Engineer: The surface this antibody Fv covers is a patch of loops and short stretches of strand on the ricin B-type lectin domain of Ricinus communis agglutinin. Residues are numbered sequentially along each chain, not by an antibody scheme.

The target: PEPIVRIVGRNGLCVDVTGEEFFDGNPIQLWPCKSNTDWNQLWTLRKDSTIRSNGKCLTISKSSPRQQVVIYNCSTATVGATRWQIWDNRTIINPRSGLVLAATSGNSGTKLTVQTNIYAVSQGWLPT

The starting heavy and light variable domains: VH: QITLKESGPTLVKPTQTLTLTCTFSGFSLSTPVSTRSWIRQPPGKALEWLASIYDDDEKDYNPSLKSRLTVTKDTSKNQVVLTMTNMDPVDTATYYCAREGPFGEKYWGQGTLVTVSS VL: DIQMTQSPSSLSTSVGDRVTITCRASQDIRISLAWYQQKPGKAPKLLIYDADILKSGVASRFSGSGSGTDFTFTISSLQPEDVATYFCQQDFDSSWTFGQGTKLEIK

Co-folded model of the target and the binder:
């Protein structure tokens, strides 16, 4: 089976679907890690390179730095927007754009973006 | 059925402040992952980006014009407003608003010609 | 500021011909490039975004390719309705810059 993980980033906060709402385009945020079964912090690492919560995909909204990462229908998102590689050095990269998952602030509620990879603390992620 | 419509004066005197409003229909400005931008095109010349405003109210401005530009949005009215100070005849152009949606798709208004002359 | 240099500035060719237009960015913009068509008196029409993604409803004879600094726009078989000015646009760093345009005519 494909692993189901929480993804921990800066300040020990988790990748979270904002407000437990799964409408297409809803922002992904940093949030205190939950210990319950709420699915908005549980991510299935699929063999097709998608990262899914409640059946929807972690998705770049645009192939430009500073642009938000959102939850989106895996079938209707544009080509390559839903694919990620998780590298051993804690980088999560979208291969088509070459941009990496980032949290530019360490505060709860910080919306996640994609950025140019500079291996900063803002760009380090640990699946657990 | 997304539509964008620019409104404002078509004639402005030199040194005056131009205020243009872009009104959106077919969606709400509170929709996530939405960027609104202003672009102008002087007659016979290339397009020039002026400013963008994001869902989180962050703003980006063309560096060469930044001191003269302000962009704001009013989600209750579904409007984005551009203010440009100290207008000059070289600023005569068609001014467009544009919406950028998910995945880089772009929608443009029809544009409004603004002439700067005494 | 990222400069976009477009070539050629004008092009005259025959119906059915393959048309190639290029844009070069002054720095690496990865895939953050769009192609537009603009007819006189009209707003620009987006044809291609993210370098090679065709916008819904745009004819399949239009295509784009490239990444980094060098990008190519192609019309596989020119049609009479394709007479227009074509230009590229980058949005890599949240500022937009546009190519100066290529005026396409049928001889």
């Amino acid at each position: 089976p494909e692993p189901i993980v929480r993804i921990v980033g800066r300040n020990g906060l988790c990748v979270d679907v904002t407000g437990e709402e799964f409408f297409d385009g809803n922002p992904i945020q940093l949030w205190p890690c939950k210990s319950n079964t709420d699915w908005n912090q549980l991510w299935t690492l699929r063999k097709d390179s998608t990262i899914r919560s409640n059946g929807k995909c972690l998705t770049i909204s645009k192939s430009s730095p500073r642009q938000q990462v959102v939850i989106y229908n895996c079938s209707t998102a544009t080509v390559g927007a839903t694919r990620w590689q998780i590298w051993d050095n804690r980088t999560i990269i979208n291969p088509r754009s070459g941009l990496v998952l980032a949290a530019t602030s360490g505060n709860s509620g910080t919306k996640l973006t994609v950025q140019t990879n500079i291996y900063a603390v803002s760009q380090g992620w640990l699946p657990t | 059925q997304i539509t964008l419509k620019e409104s404002g004066p078509t004639l402005v005197k030199p040194t005056q402040t131009l205020t243009l409003t872009c009104t959106f229909s077919g969606f709400s400005l509170s929709t996530p992952v939405s960027t609104r931008s202003w672009i102008r095109q002087p007659p016979g010349k290339a397009l020039e980006w002026l400013a963008s405003i994001y869902d989180d109210d962050e703003k980006d401005y063309n560096p060469s014009l930044k001191s003269r530009l302000t962009v704001t949005k009013d989600t209750s009215k579904n409007q984005v407003v551009l203010t440009m100070t100290n207008m000059d005849p070289v600023d005569t152009a068609t001014y467009y608003c544009a919406r950028e949606g998910p995945f880089g798709e772009k929608y443009w208004g029809q544009g409004t010609l603004v002439t700067v002359s005494s | 500021d990222i400069q976009m240099t477009q070539s050629p500035s004008s092009l005259s060719t025959s119906v059915g011909d393959r048309v190639t237009i290029t844009c070069r960015a002054s720095q690496d913009i990865r895939i953050s490039l769009a192609w537009y068509q603009q007819k006189p008196g009209k707003a620009p029409k987006l044809l291609i975004y993210d370098a090679d993604i065709l916008k819904s409803g745009v004819a399949s004879r239009f295509s784009g390719s490239g990444s980094g600094t060098d990008f190519t726009f192609t019309i596989s078989s020119l049609q009479p309705e394709d007479v227009a000015t074509y230009f590229c646009q980058q949005d890599f760093d949240s500022s937009w810059t546009f190519g100066q345009g290529t005026k396409l005519e049928i001889k």

Analyst: Every structure here is a computed model, and every binding outcome is a prediction drawn from such models, not a measurement.

Engineer: The starting design has no reliable placement on the target, so heavy Val33 in CDR-H1 has no assignable contacts. What does heavy Val33Asp do to affinity?

Analyst: Predicted affinity decreases. The mutant cannot be placed reliably either, so contacts offer no explanation. The starting design remains the baseline, our best so far.

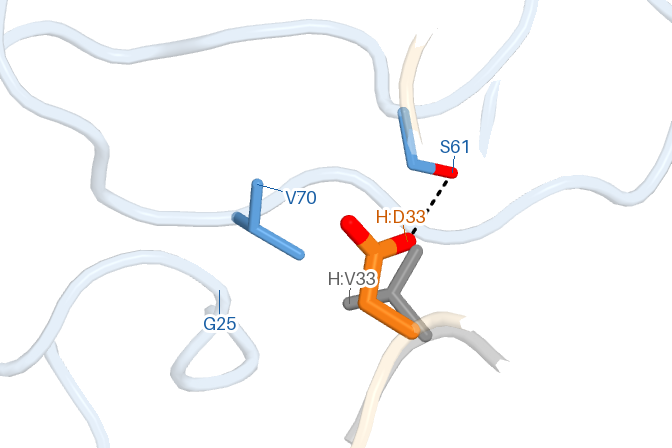
Heavy Val33Asp with target Gly25, Ser61 and Val70, showing the old side chain in gray, the new in orange and target residues in blue. Each close-up shows one of several predicted models, with close polar atoms joined by dashes; the description keeps to bonds found in a majority of the models.

Engineer: Light Phe92 in CDR-L3 also lacks assignable contacts. If the baseline acquires light Phe92Trp, which way does binding move?

Analyst: Sharply upward, by prediction. The binder now takes a defined position, with light Trp92 against target Pro65. Aromatic rings pair well with proline, and the larger, more polar indole may help seat the loop. This becomes the baseline.

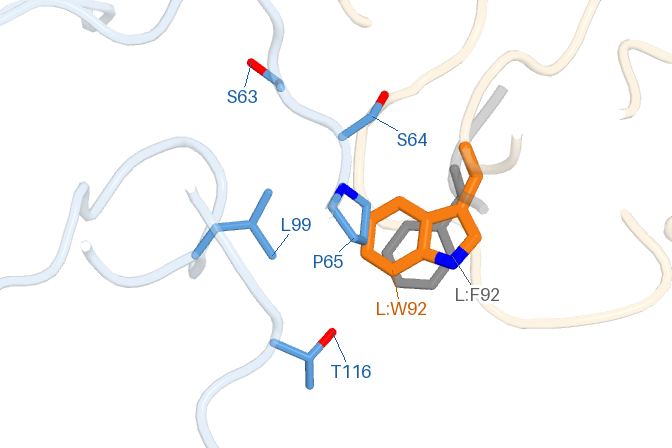
Light Phe92Trp with target Ser63, Ser64, Pro65, Leu99 and Thr116.

Engineer: Heavy Gly104 in CDR-H3 grazes target Ser61 and Lys62. Would heavy Gly104Asn outcompete the baseline?

Analyst: No, it is predicted to lose by a wide margin, and it no longer docks convincingly. There may be no room for a side chain, so glycine stays.

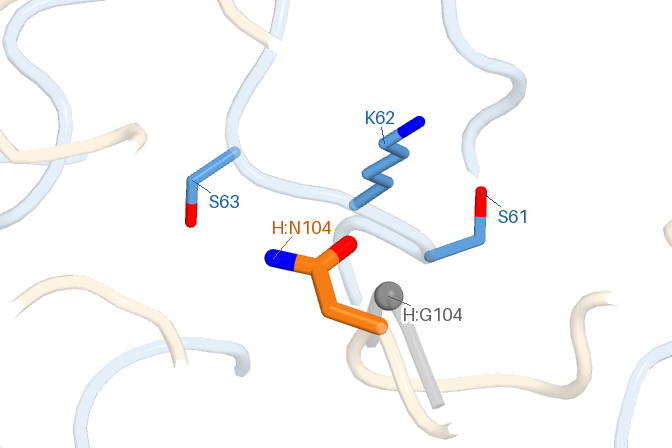
Heavy Gly104Asn with target Ser61, Lys62 and Ser63.

Engineer: With heavy Gly104Gln at that same spot beside target Ser61 and Lys62, would the binder hold on more firmly?

Analyst: No, far less firmly in the model, again without a dependable placement. Both amide lengths fail, suggesting that the loop needs glycine's small size or unusual backbone angles. The baseline stands.

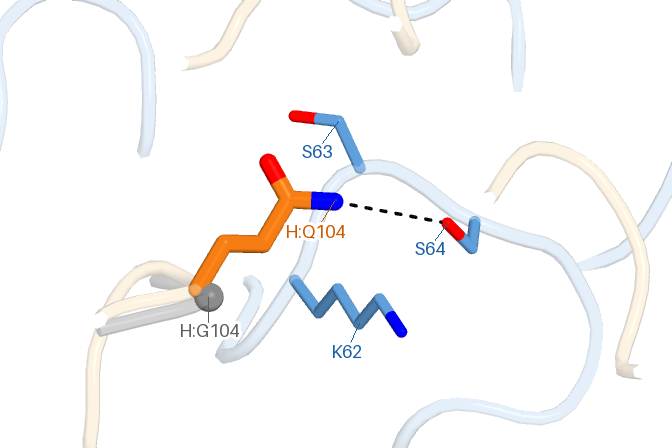
Heavy Gly104Gln with target Lys62, Ser63 and Ser64.

Engineer: Heavy Lys106 in CDR-H3 sits near target Lys62, light Ile53 in CDR-L2 rests on target Arg96, and light Ser94 in CDR-L3 brushes target Arg66. Is the binder worse after heavy Lys106Asp/light Ile53Leu/light Ser94Pro?

Analyst: No, it is predicted to bind better, and all three carry forward. The binder shifts, putting light Leu53 against target Thr78, while heavy Asp106 and light Pro94 have no lasting contacts. Heavy Tyr54 and Asp60 engage target Arg66, and heavy Asp56 hydrogen-bonds to target Thr104. Heavy Phe103 leaves target Ala77, Thr78 and Ala81. Relieving repulsion between the lysines may help, but no single replacement can take credit.

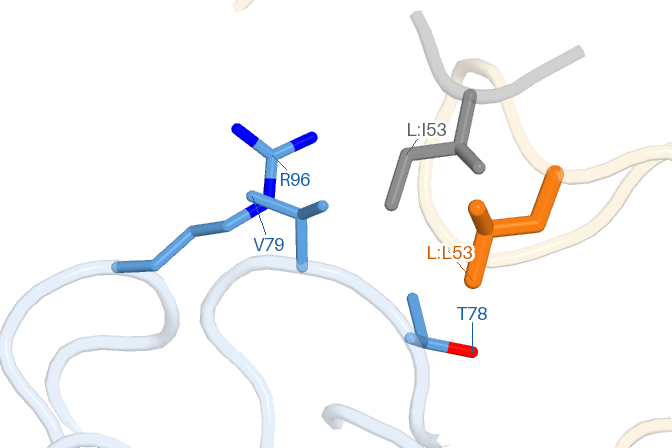
Light Ile53Leu with target Thr78, Val79 and Arg96.

Engineer: Heavy Arg36 in CDR-H1 has no consistent target contact. Say we introduce heavy Arg36Glu. Gain, loss or no real change?

Analyst: A predicted gain, and it is kept. The glutamate has no consistent contact either. Target Arg66 switches its salt bridge from heavy Asp60 to heavy Asp56, heavy Val33 meets target Lys111, and light Trp92 meets target Gly98. Heavy Glu100 loses its packing against target Lys62. The effect looks indirect, perhaps because less positive charge suits a site bearing lysine and arginine.

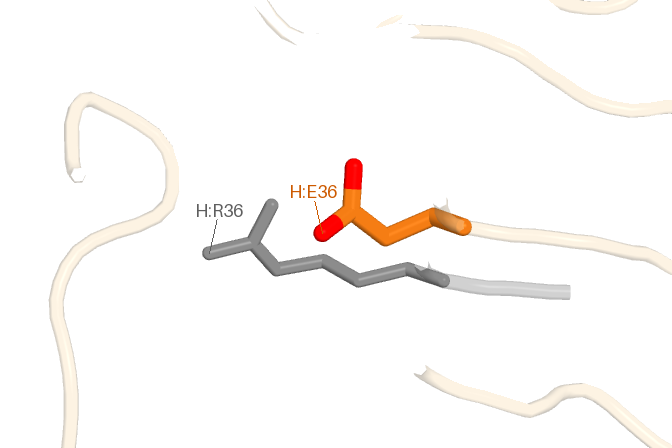
Heavy Arg36Glu, with no target residue close enough to draw.

Engineer: Heavy Pro102 in CDR-H3 lightly touches target Ser61, Gln67 and Gln68. How does heavy Pro102Ile affect affinity?

Analyst: Computed affinity decreases, so proline stays. Isoleucine presses against target Ser61 and Tyr72, but the binder moves. Among other changes, heavy Asp56 loses its salt bridge to target Arg66, and heavy Phe103 leaves target Val70. Proline's rigid ring may hold the loop in a useful shape.

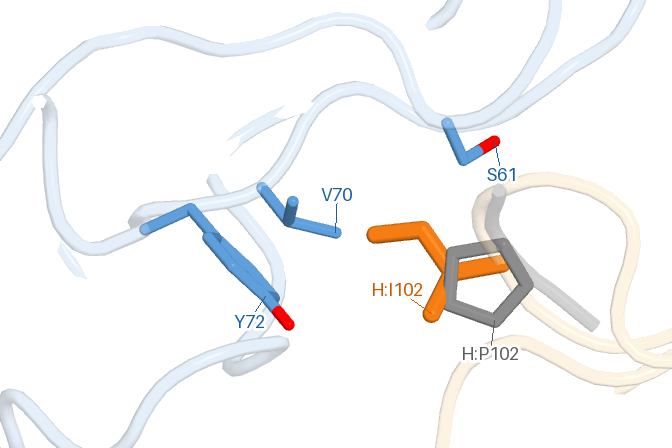
Heavy Pro102Ile with target Ser61, Val70 and Tyr72, the old binder overlaid on the new pose.

Engineer: Heavy Glu100 in CDR-H3 forms a salt bridge with target Lys62 and a hydrogen bond with target Gln67. Where would heavy Glu100Thr move binding?

Analyst: Slightly upward in the prediction, and it joins the baseline. Threonine only skims those two residues, so the contacts do not explain the gain. In general, a salt bridge need not repay the cost of stripping water from its charges.

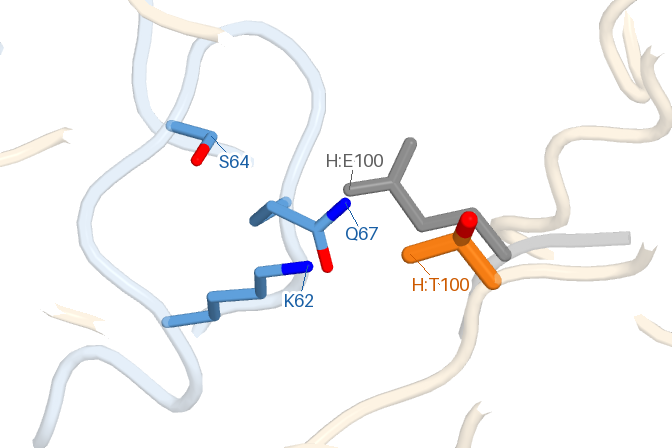
Heavy Glu100Thr with target Lys62, Ser64 and Gln67.

Engineer: Heavy Pro102 still grazes target Ser61, Gln67 and Gln68. Would heavy Pro102Ile outcompete this updated baseline?

Analyst: No, it is expected to lose, and is set aside. Isoleucine reaches target Ser61, Val70 and Tyr72, but the binder shifts again, sacrificing the same heavy Asp56 and Phe103 contacts. Extra local packing apparently does not offset the wider disturbance.

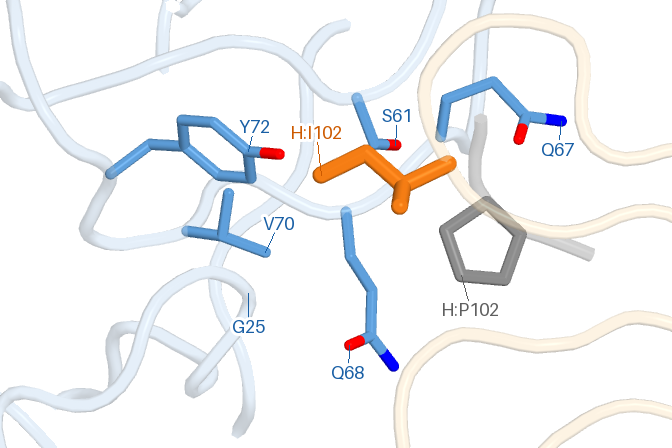
Heavy Pro102Ile with target Gly25, Ser61, Gln67, Gln68, Val70 and Tyr72.

Engineer: Heavy Tyr54 in CDR-H2 lies against target Arg66. Would heavy Tyr54Asp give a firmer hold?

Analyst: No, the modelled hold is much weaker, so tyrosine stays. Aspartate finds no stable partner. The binder repositions, with heavy Asp55 and Asp56 pairing with target Lys111 and the latter abandoning target Arg66. That arginine seems to want a broad ring here, which opposite charge alone does not replace.

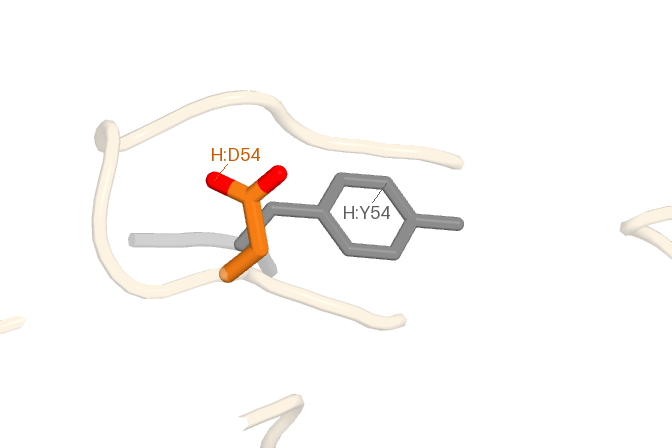
Heavy Tyr54Asp, the old binder overlaid on the new pose, with no target residue close enough to draw.

Engineer: Heavy Val33 contacts target Gln68, Lys111 and Thr113, while heavy Glu58 in CDR-H2 just reaches target Arg66. Is binding worse after heavy Val33Gly/Glu58Tyr?

Analyst: No, it is predicted to be slightly better, and both are kept. Heavy Gly33 merely brushes target Gln68, while heavy Tyr58 lies against target Arg66. Closer contact with the arginine may help, though this mutant cannot separate the two replacements.

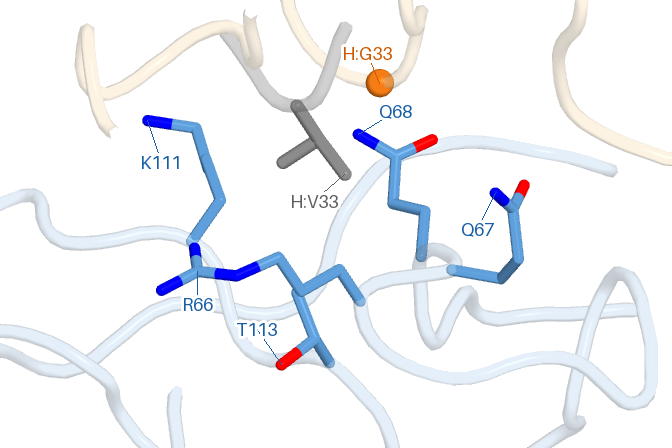
Heavy Val33Gly with target Arg66, Gln67, Gln68, Lys111 and Thr113.

Engineer: Say we reverse one with heavy Gly33Val, replacing the glycine that brushes target Gln68. Gain, loss or no real change?

Analyst: No real change is predicted, so glycine stays. Valine recovers target Gln68, Lys111 and Thr113, while heavy Asp56 loses its hydrogen bond to target Thr104. This suggests that the earlier slight gain comes mainly from heavy position 58.

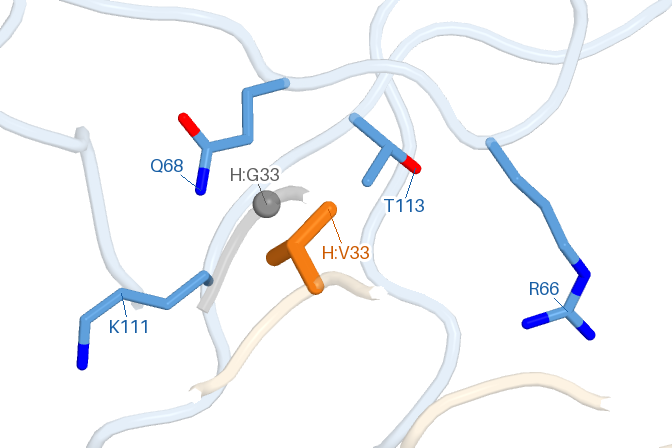
Heavy Gly33Val with target Arg66, Gln68, Lys111 and Thr113.

Engineer: Heavy Pro102 skims target Ser61, Gln67 and Gln68, and light Ser32 in CDR-L1 hydrogen-bonds to the backbone of target Ser63. What is the effect of heavy Pro102Ile/light Ser32Ala?

Analyst: Predicted affinity falls steeply, and neither is kept. Isoleucine sits against target Ser61, while alanine, lacking a hydroxyl, only grazes target Ser63 and Ser64. Heavy Tyr58 also leaves target Arg66. The drop exceeds those for heavy Pro102Ile alone, hinting that the serine's bond matters, but the baselines differ.

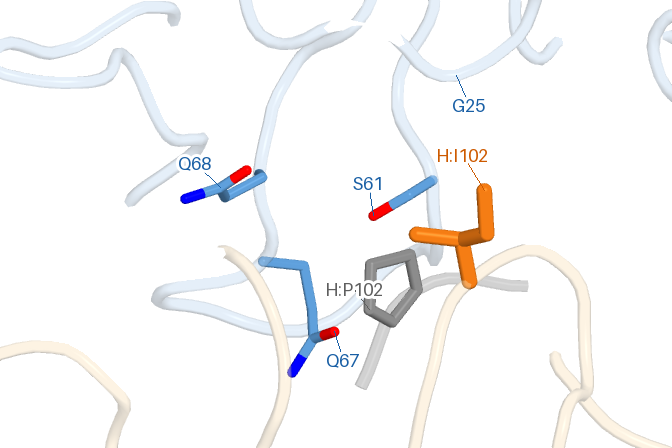
Heavy Pro102Ile with target Gly25, Ser61, Gln67 and Gln68.

Engineer: Heavy Gly33 brushes target Gln68. Light Ile31 in CDR-L1 rests on target Ser63, Arg96 and Ser97, and light Trp92 now covers target Gly98 and Leu99. Which way would heavy Gly33Asn/light Ile31Val/light Trp92Tyr move binding?

Analyst: Probably nowhere; the prediction is flat and the baseline stands. Asparagine meets target Gln68 and Lys111, valine retains target Arg96, and tyrosine lightly touches target Pro65, Ser97 and Thr116. New hydrogen bonds from light Arg30 and Asp50 to target Pro95 and Arg96, respectively, may offset the reduced light-chain packing.

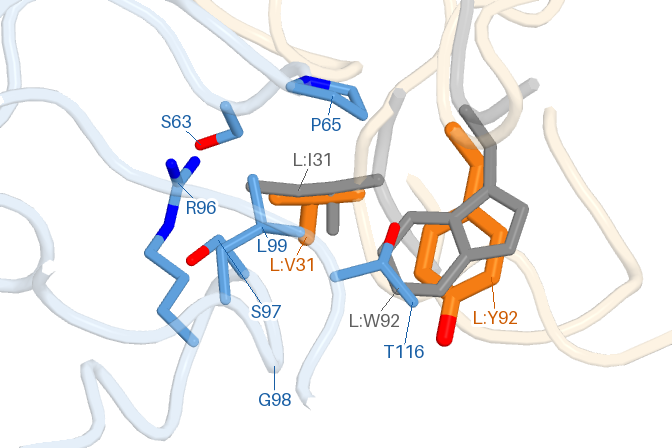
Light Ile31Val/Trp92Tyr with target Ser63, Pro65, Arg96, Ser97, Gly98, Leu99 and Thr116.

Engineer: Heavy Tyr58 leans on target Arg66. Would heavy Tyr58Thr outcompete the baseline?

Analyst: Plausibly not; the models look evenly matched, so tyrosine stays. Threonine hydrogen-bonds to target Arg66, whose salt bridge passes from heavy Asp56 to heavy Asp60. Either a ring or a small hydroxyl side chain seems to serve here.

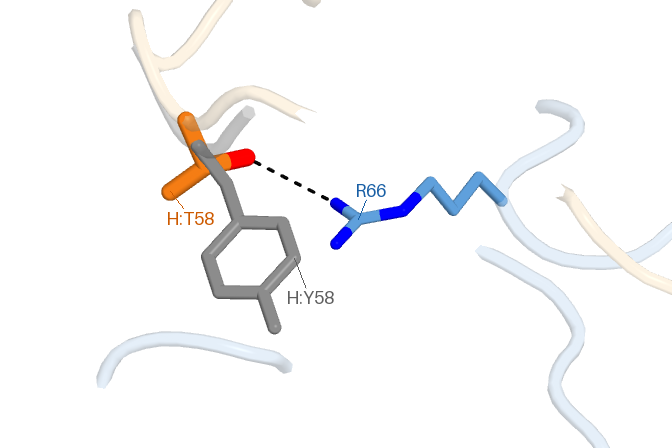
Heavy Tyr58Thr with target Arg66.

Engineer: Heavy Gly33 grazes target Gln68, light Ile31 contacts target Ser63, Arg96 and Ser97, and light Leu53 rests on target Thr78. Would heavy Gly33Gln/light Ile31Asp/light Leu53His hold on more firmly?

Analyst: No, far less firmly by prediction, with no trustworthy placement, so none is kept. Making two hydrophobic light-chain contacts polar may be responsible, but the three effects cannot be separated.

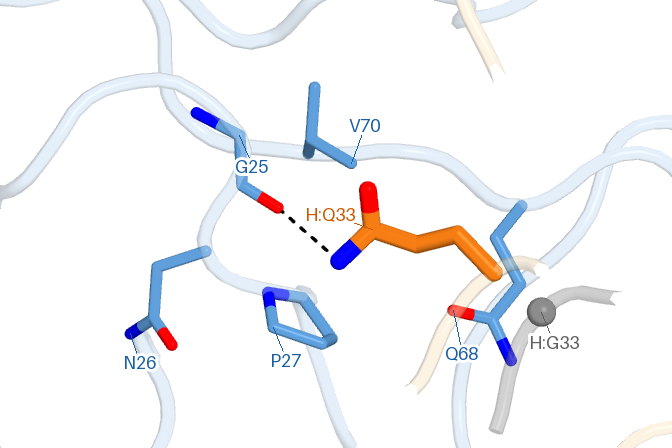
Heavy Gly33Gln with target Gly25, Asn26, Pro27, Gln68 and Val70.

Engineer: Which design comes out best overall?

Analyst: The one carrying heavy Val33Gly/Arg36Glu/Glu58Tyr/Glu100Thr/Lys106Asp and light Ile53Leu/Phe92Trp/Ser94Pro. It has a confidently modelled interface and is predicted to bind far better than the start.

Its sequence: VH: QITLKESGPTLVKPTQTLTLTCTFSGFSLSTPGSTESWIRQPPGKALEWLASIYDDDYKDYNPSLKSRLTVTKDTSKNQVVLTMTNMDPVDTATYYCARTGPFGEDYWGQGTLVTVSS VL: DIQMTQSPSSLSTSVGDRVTITCRASQDIRISLAWYQQKPGKAPKLLIYDADLLKSGVASRFSGSGSGTDFTFTISSLQPEDVATYFCQQDWDPSWTFGQGTKLEIK

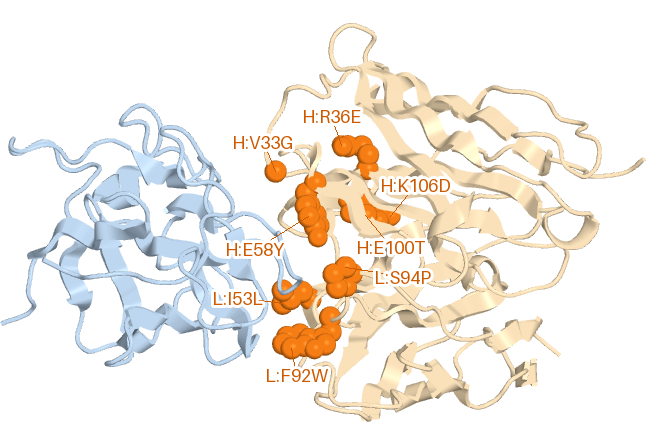
The whole final complex, with the target in pale blue, the binder in pale orange and side chains that differ from the start as orange spheres.

Engineer: So what does this target want from a binder?

Analyst: The predictions favor acidic and aromatic partners for its basic residues. Target Arg66 takes heavy Tyr54 and Asp56, plus tyrosine or threonine at heavy position 58. Target Lys62 takes light Tyr49, Asp50 and Asp91, and target Arg96 pairs with light Asp52.

They also favor hydrogen bonds from light Ser32 and Asp50 to target Ser63, with hydrophobic packing around them. Heavy Phe103 covers target Val70 and Tyr72 and bonds backbone to backbone with target Ser61. Light Ile31 rests on target Arg96 and Ser97, light Leu53 on target Thr78, and light Trp92 on target Gly98 and Leu99. Light Val31 and Tyr92 appear tolerable in one combination.

The models argue for keeping heavy Pro102 and Gly104, probably for loop shape. They argue against aspartate at heavy position 54, arginine at heavy position 36 and, less certainly, lysine at heavy position 106 or polar residues at light positions 31 and 53. Extra packing that pulls the binder away from its established contacts is predicted to cost more than it gains.